Reading a minibinder's interface with YbeY

The starting design is a 67-residue minibinder that lays its strands across strands, loops and a helical patch of its target, the endoribonuclease YbeY from Acidimicrobiales. The structures and outcomes here are all computed, with no affinity measurements behind them.

Target sequence: MDNHELPTVETFDERSEDTTVVELDNLATLMAGVLNREGIASTGEASLTLVDPARIAELKAEHLDGDGSPTDVLSFPIDGIEGDSDETGVILVGDIVVCPSVAENQAGEHAGSTQDELALLVIHGSLHLTGWDHAEPEEQAKMWSREKELMIELHGQPARDPWGFDGNGSGSAPATDDGERS

Starting binder: RRVVRALYARIRRRGDRLVALVILAPSDRVEPGEEAFVVIEDGDRPLLFRLTREQRNGISYYRGELV

The two are predicted to dock like this:
């Protein structure tokens, strides 16, 4: 891995009830690596926040007229990759909000382990911050292929195939507030 | 004139300017063309931000610009 100037990822753990073990610094390093592979360098700034299930359900409700049920990740782009550049050149890429206990509950049917699932969510959310979308099947296939590449390069092989490329997995990216997966 | 409460607010710095990412409760939704503001604490300082509704990747939220 080339050691280029990486974007800054600020982390916040705002949980009060969720006790799922999270290696937050590792996830922030992963997020920075994904953003860098997508073209964001040291002028990029982003954040990664961990929250409880009730909190992420609250945040989801604004976007989807949601029923208040928890989701595992939300992504809020600010500048993305083609954002407003000012005199400082700072790019405010965006924020990711993750609920580790929801991810833990989904892991057995997706990436296999909690740590693999969290890594997948961070990769998925980071691609959304940089403009990837999966509303159409062709776009979804391209995004999933990219997720797999980044997962293997920056994290490692997941315990289970969450994308269904082998035809044996449950097949889907992690849930987002756009309703793609739950 | 209309001041709402944020469910989530994150202040970010862009040079000498402050920008905020803001999420509102559904009952406080700002309609297109409506002018609305939020007060966010920066340390002990209450700061007033003007809201602009953003929509990216099917997600609706708000950008705050310091007044």
């Amino acid at each position: 891995m080339d050691n280029h100037e990486l974007p800054t990822v600020e982390t916040f753990d705002e949980r009060s009830e969720d006790t799922t073990v999270v290696e937050l610094d590792n996830l922030a390093t992963l997020m920075a690596g994904v953003l860098n592979r997508e073209g964001i360098a040291s002028t990029g700034e982003a954040s990664l926040t961990l929250v409880d299930p009730a909190r992420i359900a609250e945040l989801k409700a604004e976007h989807l007229d949601g029923d208040g049920s928890p989701t595992d990740v939300l992504s809020f782009p600010i500048d993305g990759i083609e954002g407003d550049s000012d005199e400082t050149g700072v790019i405010l890429v965006g924020d990711i909000v993750v609920c580790p206990s929801v991810a833990e509950n989904q892991a057995g049917e997706h990436a296999g382990s909690t740590q693999d699932e969290l890594a997948l969510l961070v990769i998925h959310g980071s691609l959304h911050l940089t403009g990837w979308d999966h509303a159409e099947p062709e776009e979804q296939a391209k995004m999933w292929s990219r997720e797999k590449e980044l997962m293997i390069e920056l994290h490692g092989q997941p315990a289970r195939d969450p994308w269904g490329f082998d035809g044996n997995g449950s097949g889907s990216a992690p849930a987002t507030d756009d309703g793609e997966r739950s | 004139r209309r001041v709402v409460r944020a469910l989530y607010a994150r202040i970010r710095r862009r040079g000498d300017r402050l920008v905020a990412l803001v999420i509102l409760a559904p009952s406080d939704r700002v309609e297109p063309g409506e002018e609305a503001f939020v007060v966010i604490e920066d340390g002990d300082r209450p700061l007033l931000f003007r809201l602009t509704r953003e929509q990216r990747n099917g997600i609706s939220y708000y950008r705050g610009e310091l007044v």

The binder's first strand reaches target L59 and V97 with Y8, and acidic target residues with R10, R12 and R14. Binder L21 and I23, on the second strand, join I59 and Y61, on the fifth, around target F76. Each variant is made from the baseline, the best design so far, and compared with it.

What happens with L21→H and R56→Y? The variant comes out behind in the prediction. Binder L21 lies against target F76 and I78, while R56, on the fourth strand, meets target P77 and hydrogen-bonds to the I78 backbone. The variant cannot be placed reliably, so a polar histidine disturbing a hydrophobic patch is only one possible cause.

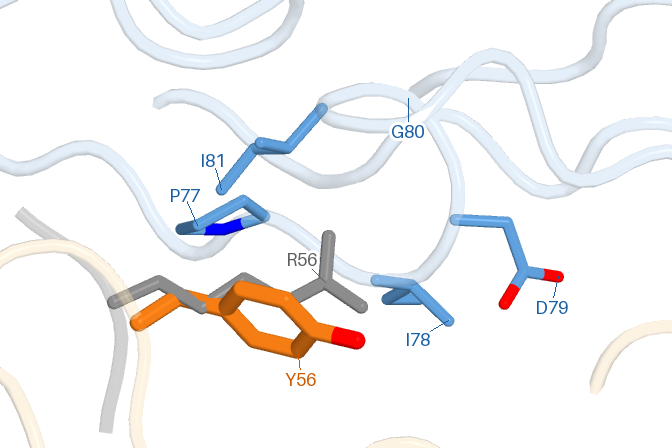
R56→Y near target P77, I78 and D79, with the old side chain gray, the new one orange and target residues blue. These views use one predicted model apiece and draw its polar contacts as dashes; the text follows the consensus of the predictions, so the two can differ.

How does R10→M fare on its own? It is predicted to be deleterious. The arginine rests on target F12, forms a salt bridge with E14 and hydrogen-bonds to T49. Methionine's placement is uncertain, but it probably cannot replace those polar interactions.

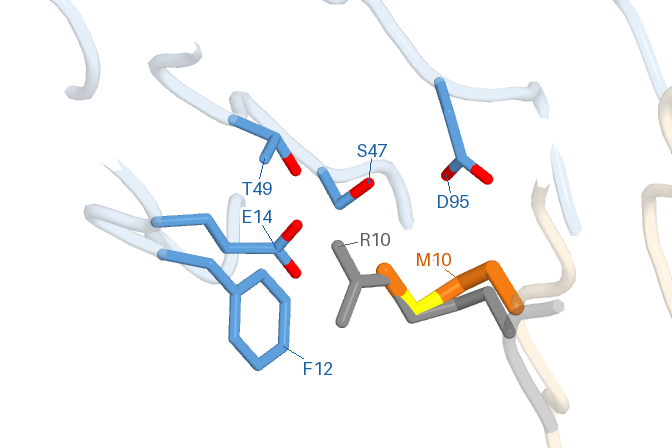
R10→M beside target F12, E14 and T49.

What about L24→K with I59→V? The prediction puts the pair behind. Binder L24, in a loop, only grazes target E62, whereas binder I59 sits against target H63 and F76. Valine may fill that space less well, though no dependable structure supports the idea.

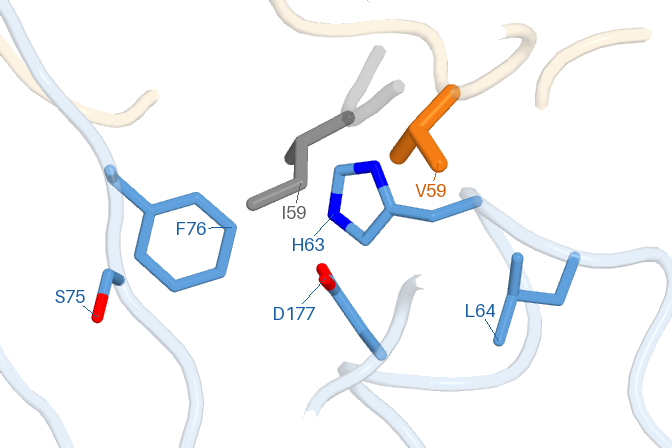
I59→V near target H63 and F76, with the variant laid onto the baseline's pose.

How do R14→N and R17→E compare with the baseline? Together they are predicted to be deleterious. Binder R14 pairs with target D79, D84 and D86, and R17, on the second strand, also pairs with D86. The new arrangement is unresolved, but removing positive charges and adding a negative one plausibly suits this acidic loop poorly.

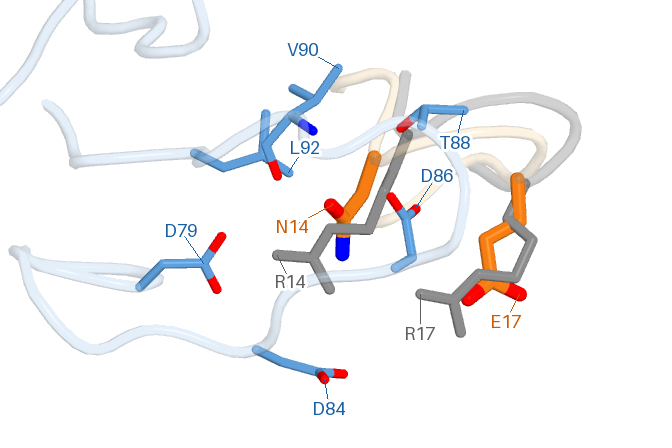
R14→N and R17→E overlaid on the baseline's pose, near target D79, D84 and D86.

What follows from Y8→W and I59→L? This variant comes out ahead in the prediction and becomes the baseline. Tryptophan keeps tyrosine's contacts with target L59 and V97, extends to R55 and hydrogen-bonds to E14. The binder's new leucine still meets target H63 and F76. The larger ring, with its NH donor, is a plausible source of the gain, but neither substitution is tested alone.

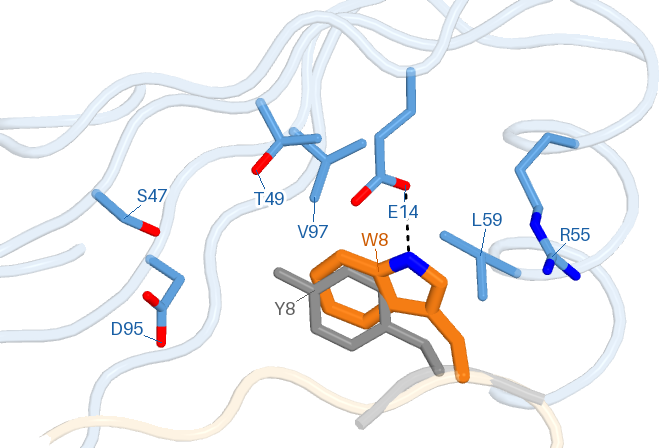
Y8→W among target E14, R55, L59 and V97.

Where do I23→Q and G58→N lead? They are predicted to be strongly deleterious. Binder I23 nestles among target L59, E62, H63 and F76, while loop residue G58 skims target H63 and L64. No trustworthy pose emerges. An amide may be unwelcome in the hydrophobic patch, or the loop may need glycine's flexibility.

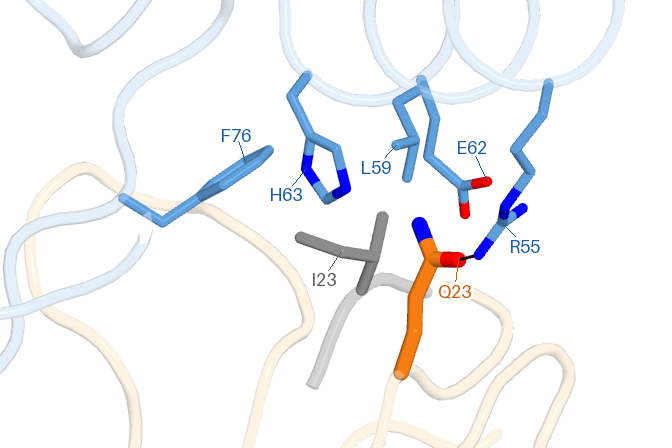
I23→Q beside target L59, E62, H63 and F76.

What is the effect of R12→L with G58→Y? The variant falls behind in the prediction. Leucine keeps contact with target L92 but gives up arginine's salt bridge to D95 and hydrogen bond to the A46 backbone. The tyrosine finds no lasting partner. The binder also shifts, and its W8 and R10 lose their bonds to target E14.

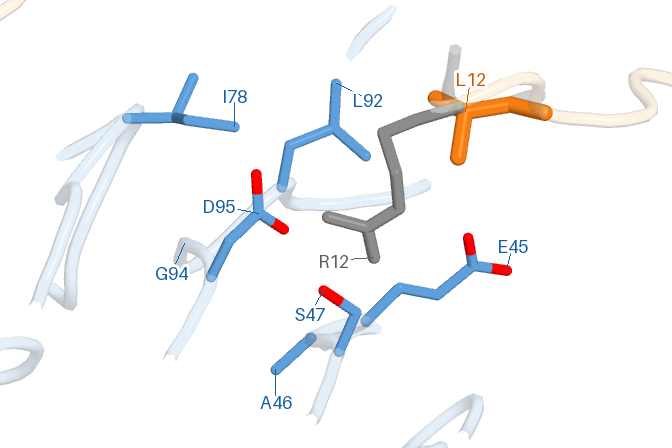
R12→L near target A46, L92 and D95.

And R12→K alone? It is predicted to be beneficial, and it is carried forward. Lysine retains the salt bridge to target D95 and the contact with L92, trades the A46 hydrogen bond for one to S47, and reaches I78. A slimmer positive side chain seems to fit this site better.

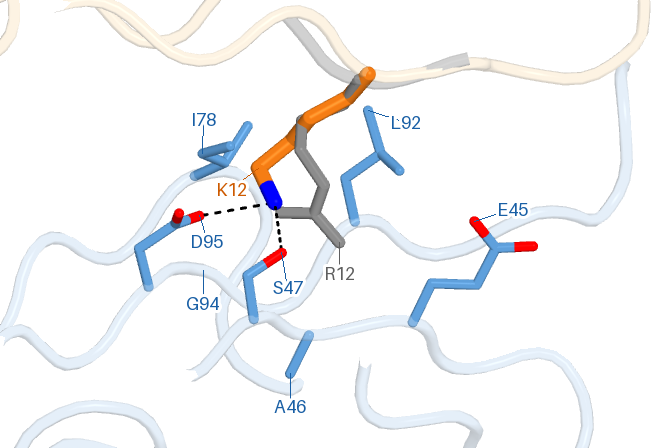
R12→K among target S47, I78, L92 and D95.

How do L7→F and R14→N work out? They come out far behind in the prediction. Binder L7 touches target E58 and L59 and bonds through its backbone to R55. Binder R14 now engages target D79, L92 and the V90 backbone. The variant has no reliable placement. Both variants containing R14→N lose, which suggests the arginine matters without isolating it.

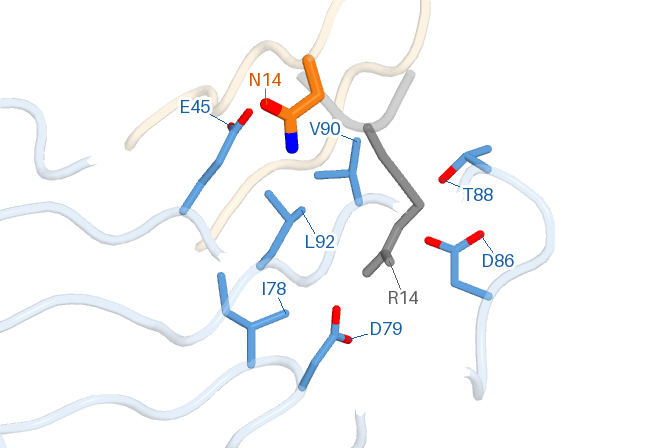
R14→N overlaid on the baseline's pose, near target D79, V90 and L92.

What do I23→K and N57→S do? The predicted effect is strongly deleterious. Binder I23 contacts target L59, H63 and F76, while loop residue N57 only brushes target P77, H128 and W132. The new geometry is uncertain, but burying a charge at position 23 would probably be costly.

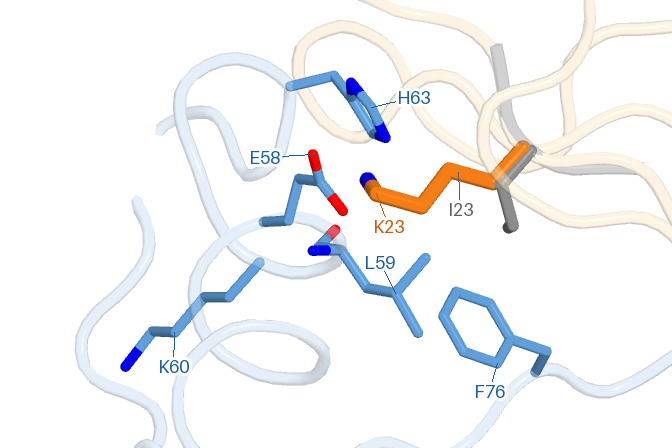
I23→K overlaid on the baseline's pose, beside target L59, H63 and F76.

What if that loop takes N57→W and G58→Q? The prediction leaves this variant far behind. Tryptophan gains contact with target I78, and glutamine hardly reaches P77. Meanwhile binder W8 loses its hydrogen bond to target E14, and binder R56 leaves target P77. The added bulk appears to disrupt more than it supplies.

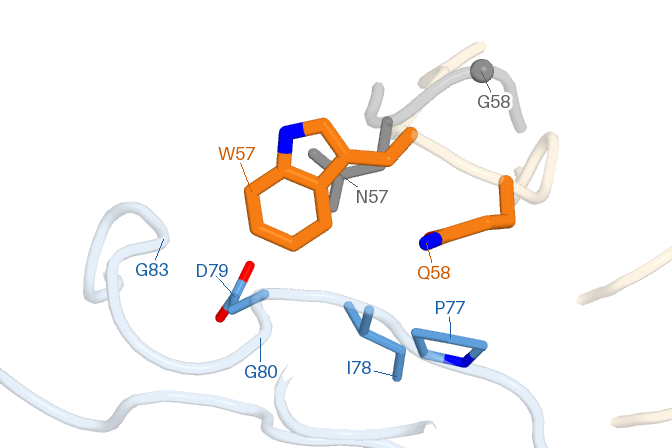
N57→W and G58→Q near target P77 and I78, with the old binder laid onto the new pose.

How does I23→V combine with R56→A? The pair is predicted to be beneficial, and both enter the baseline. Valine still meets target L59 and F76, and alanine keeps the contact with P77. Binder N57 now hydrogen-bonds to target H128 and the S75 backbone, and binder P26 settles against target A61. Smaller side chains may let the neighboring loops approach, though the credit cannot be divided.

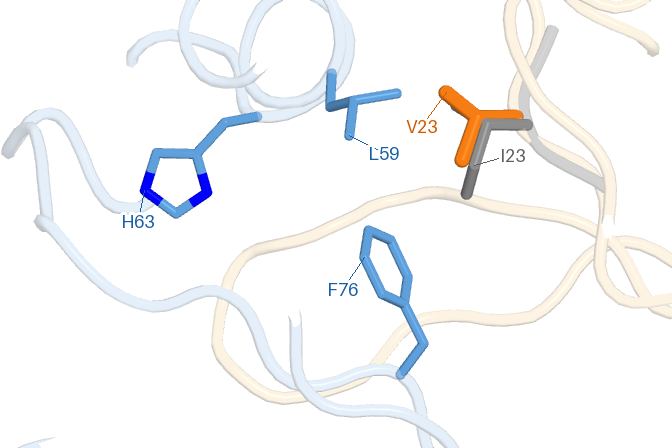
I23→V beside target L59, H63 and F76.

What comes of A56→L with Y61→F? It lands far behind in the prediction. Both positions keep their packing, but phenylalanine lacks the hydroxyl for tyrosine's hydrogen bond to the target P77 backbone. Binder N57 and G58 also lose hydrogen bonds to target S75 and H63, respectively. The missing hydroxyl, the larger leucine or both could be responsible.

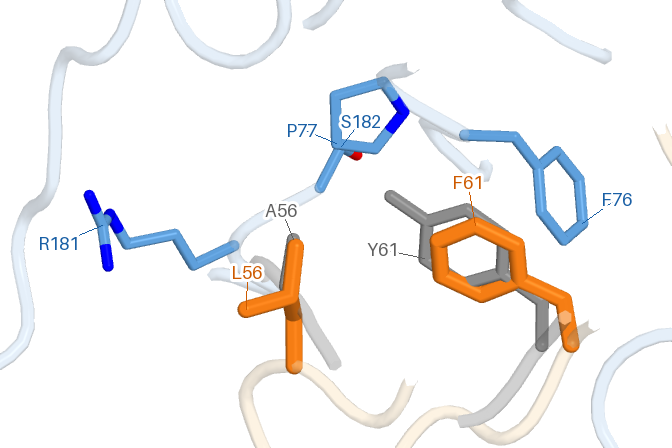
Y61→F and A56→L near target F76 and P77.

What about Y61→I with Y62→K? These are predicted to be strongly deleterious. Isoleucine touches target H63, F76, P77 and I78, but the bond to the P77 backbone is gone. Binder position 62 loses its faint contact with target E62. The binder shifts, and its W8 and K12 lose hydrogen bonds, so wider packing apparently fails to compensate.

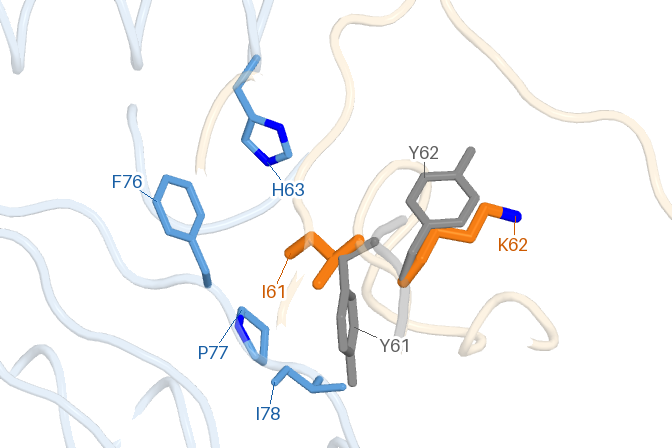
Y61→I and Y62→K near target H63, F76 and P77, with the old binder laid onto the new pose.

How does the binder respond to K12→Y and L59→E? It comes out far behind in the prediction. Tyrosine replaces the salt bridge to target D95 with a hydrogen bond. Glutamate keeps target F76 but loses H63 and L74. Removing a charge from an acidic site and adding one to a hydrophobic site could each hurt.

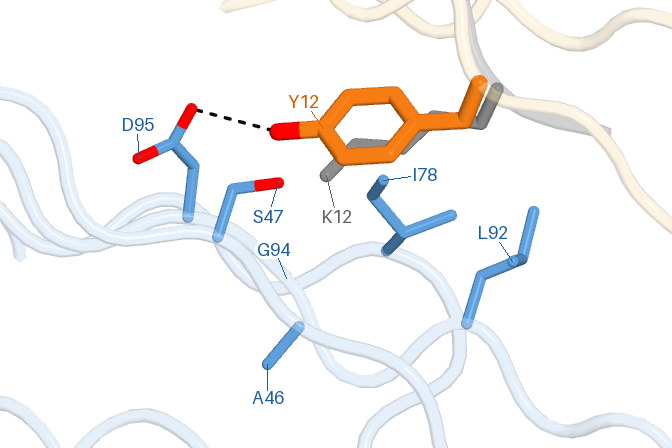
K12→Y among target S47, I78, L92 and D95.

Where do G15→Q and L21→F leave the design? They leave it far behind in the prediction. The loop glutamine gains packing against target T88, but phenylalanine meets target I78 and L92 in place of leucine's partners, F76 and D95. The binder moves, and its W8 parts from target E14 and R55. The ring may be too large for leucine's niche.

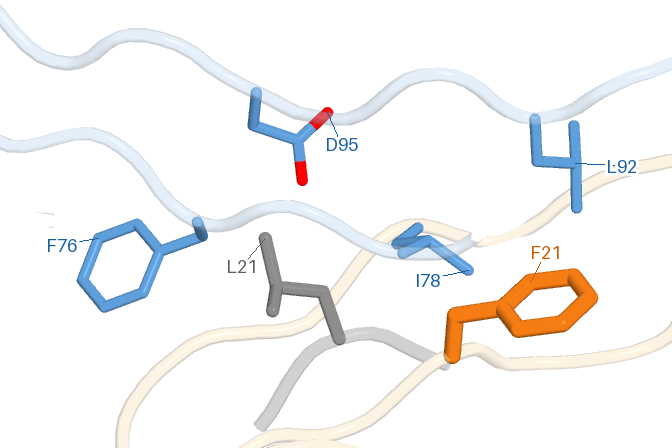
L21→F near target F76, I78, L92 and D95.

What does R10→L do alone? It is predicted to be strongly deleterious. Leucine preserves the contact with target F12 but loses the bonds to E14 and T49, and binder L7 loses its backbone bond to target R55. As with methionine, hydrophobic character alone seems insufficient here.

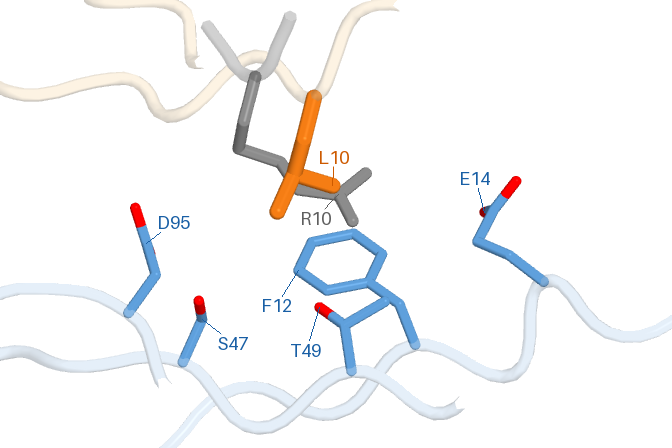
R10→L beside target F12, E14 and T49.

The best design overall carries Y8→W, R12→K, I23→V, R56→A and I59→L. It comes out far ahead of the start in the prediction, with a confidently modelled interface.

Final binder: RRVVRALWARIKRRGDRLVALVVLAPSDRVEPGEEAFVVIEDGDRPLLFRLTREQANGLSYYRGELV

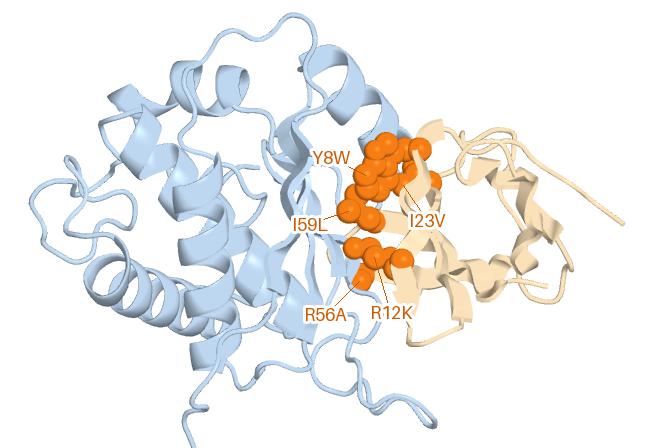
The whole final complex, with the target pale blue, the binder pale orange and side chains that differ from the start as orange spheres.

Against this target, the predictions favor a positively charged first strand: arginine at binder position 10 for target E14 and T49, lysine at 12 for target D95 and S47, and arginine at 14 for target D79. Beside them, tryptophan at 8 combines packing with a hydrogen bond. Around target F76 they favor modest aliphatic side chains, namely binder L21, V23 and L59, plus Y61 with its hydroxyl on the target P77 backbone. Small residues at binder positions 56 and 58 appear to let N57 reach target S75 and H128.

The predictions disfavor removing the first strand's positive charges, placing polar side chains at binder positions 21, 23 or 59, adding bulk at 21, 57 or 58, and replacing Y61. Only positions 10 and 12 are tested by single substitutions, so the other preferences are more tentative.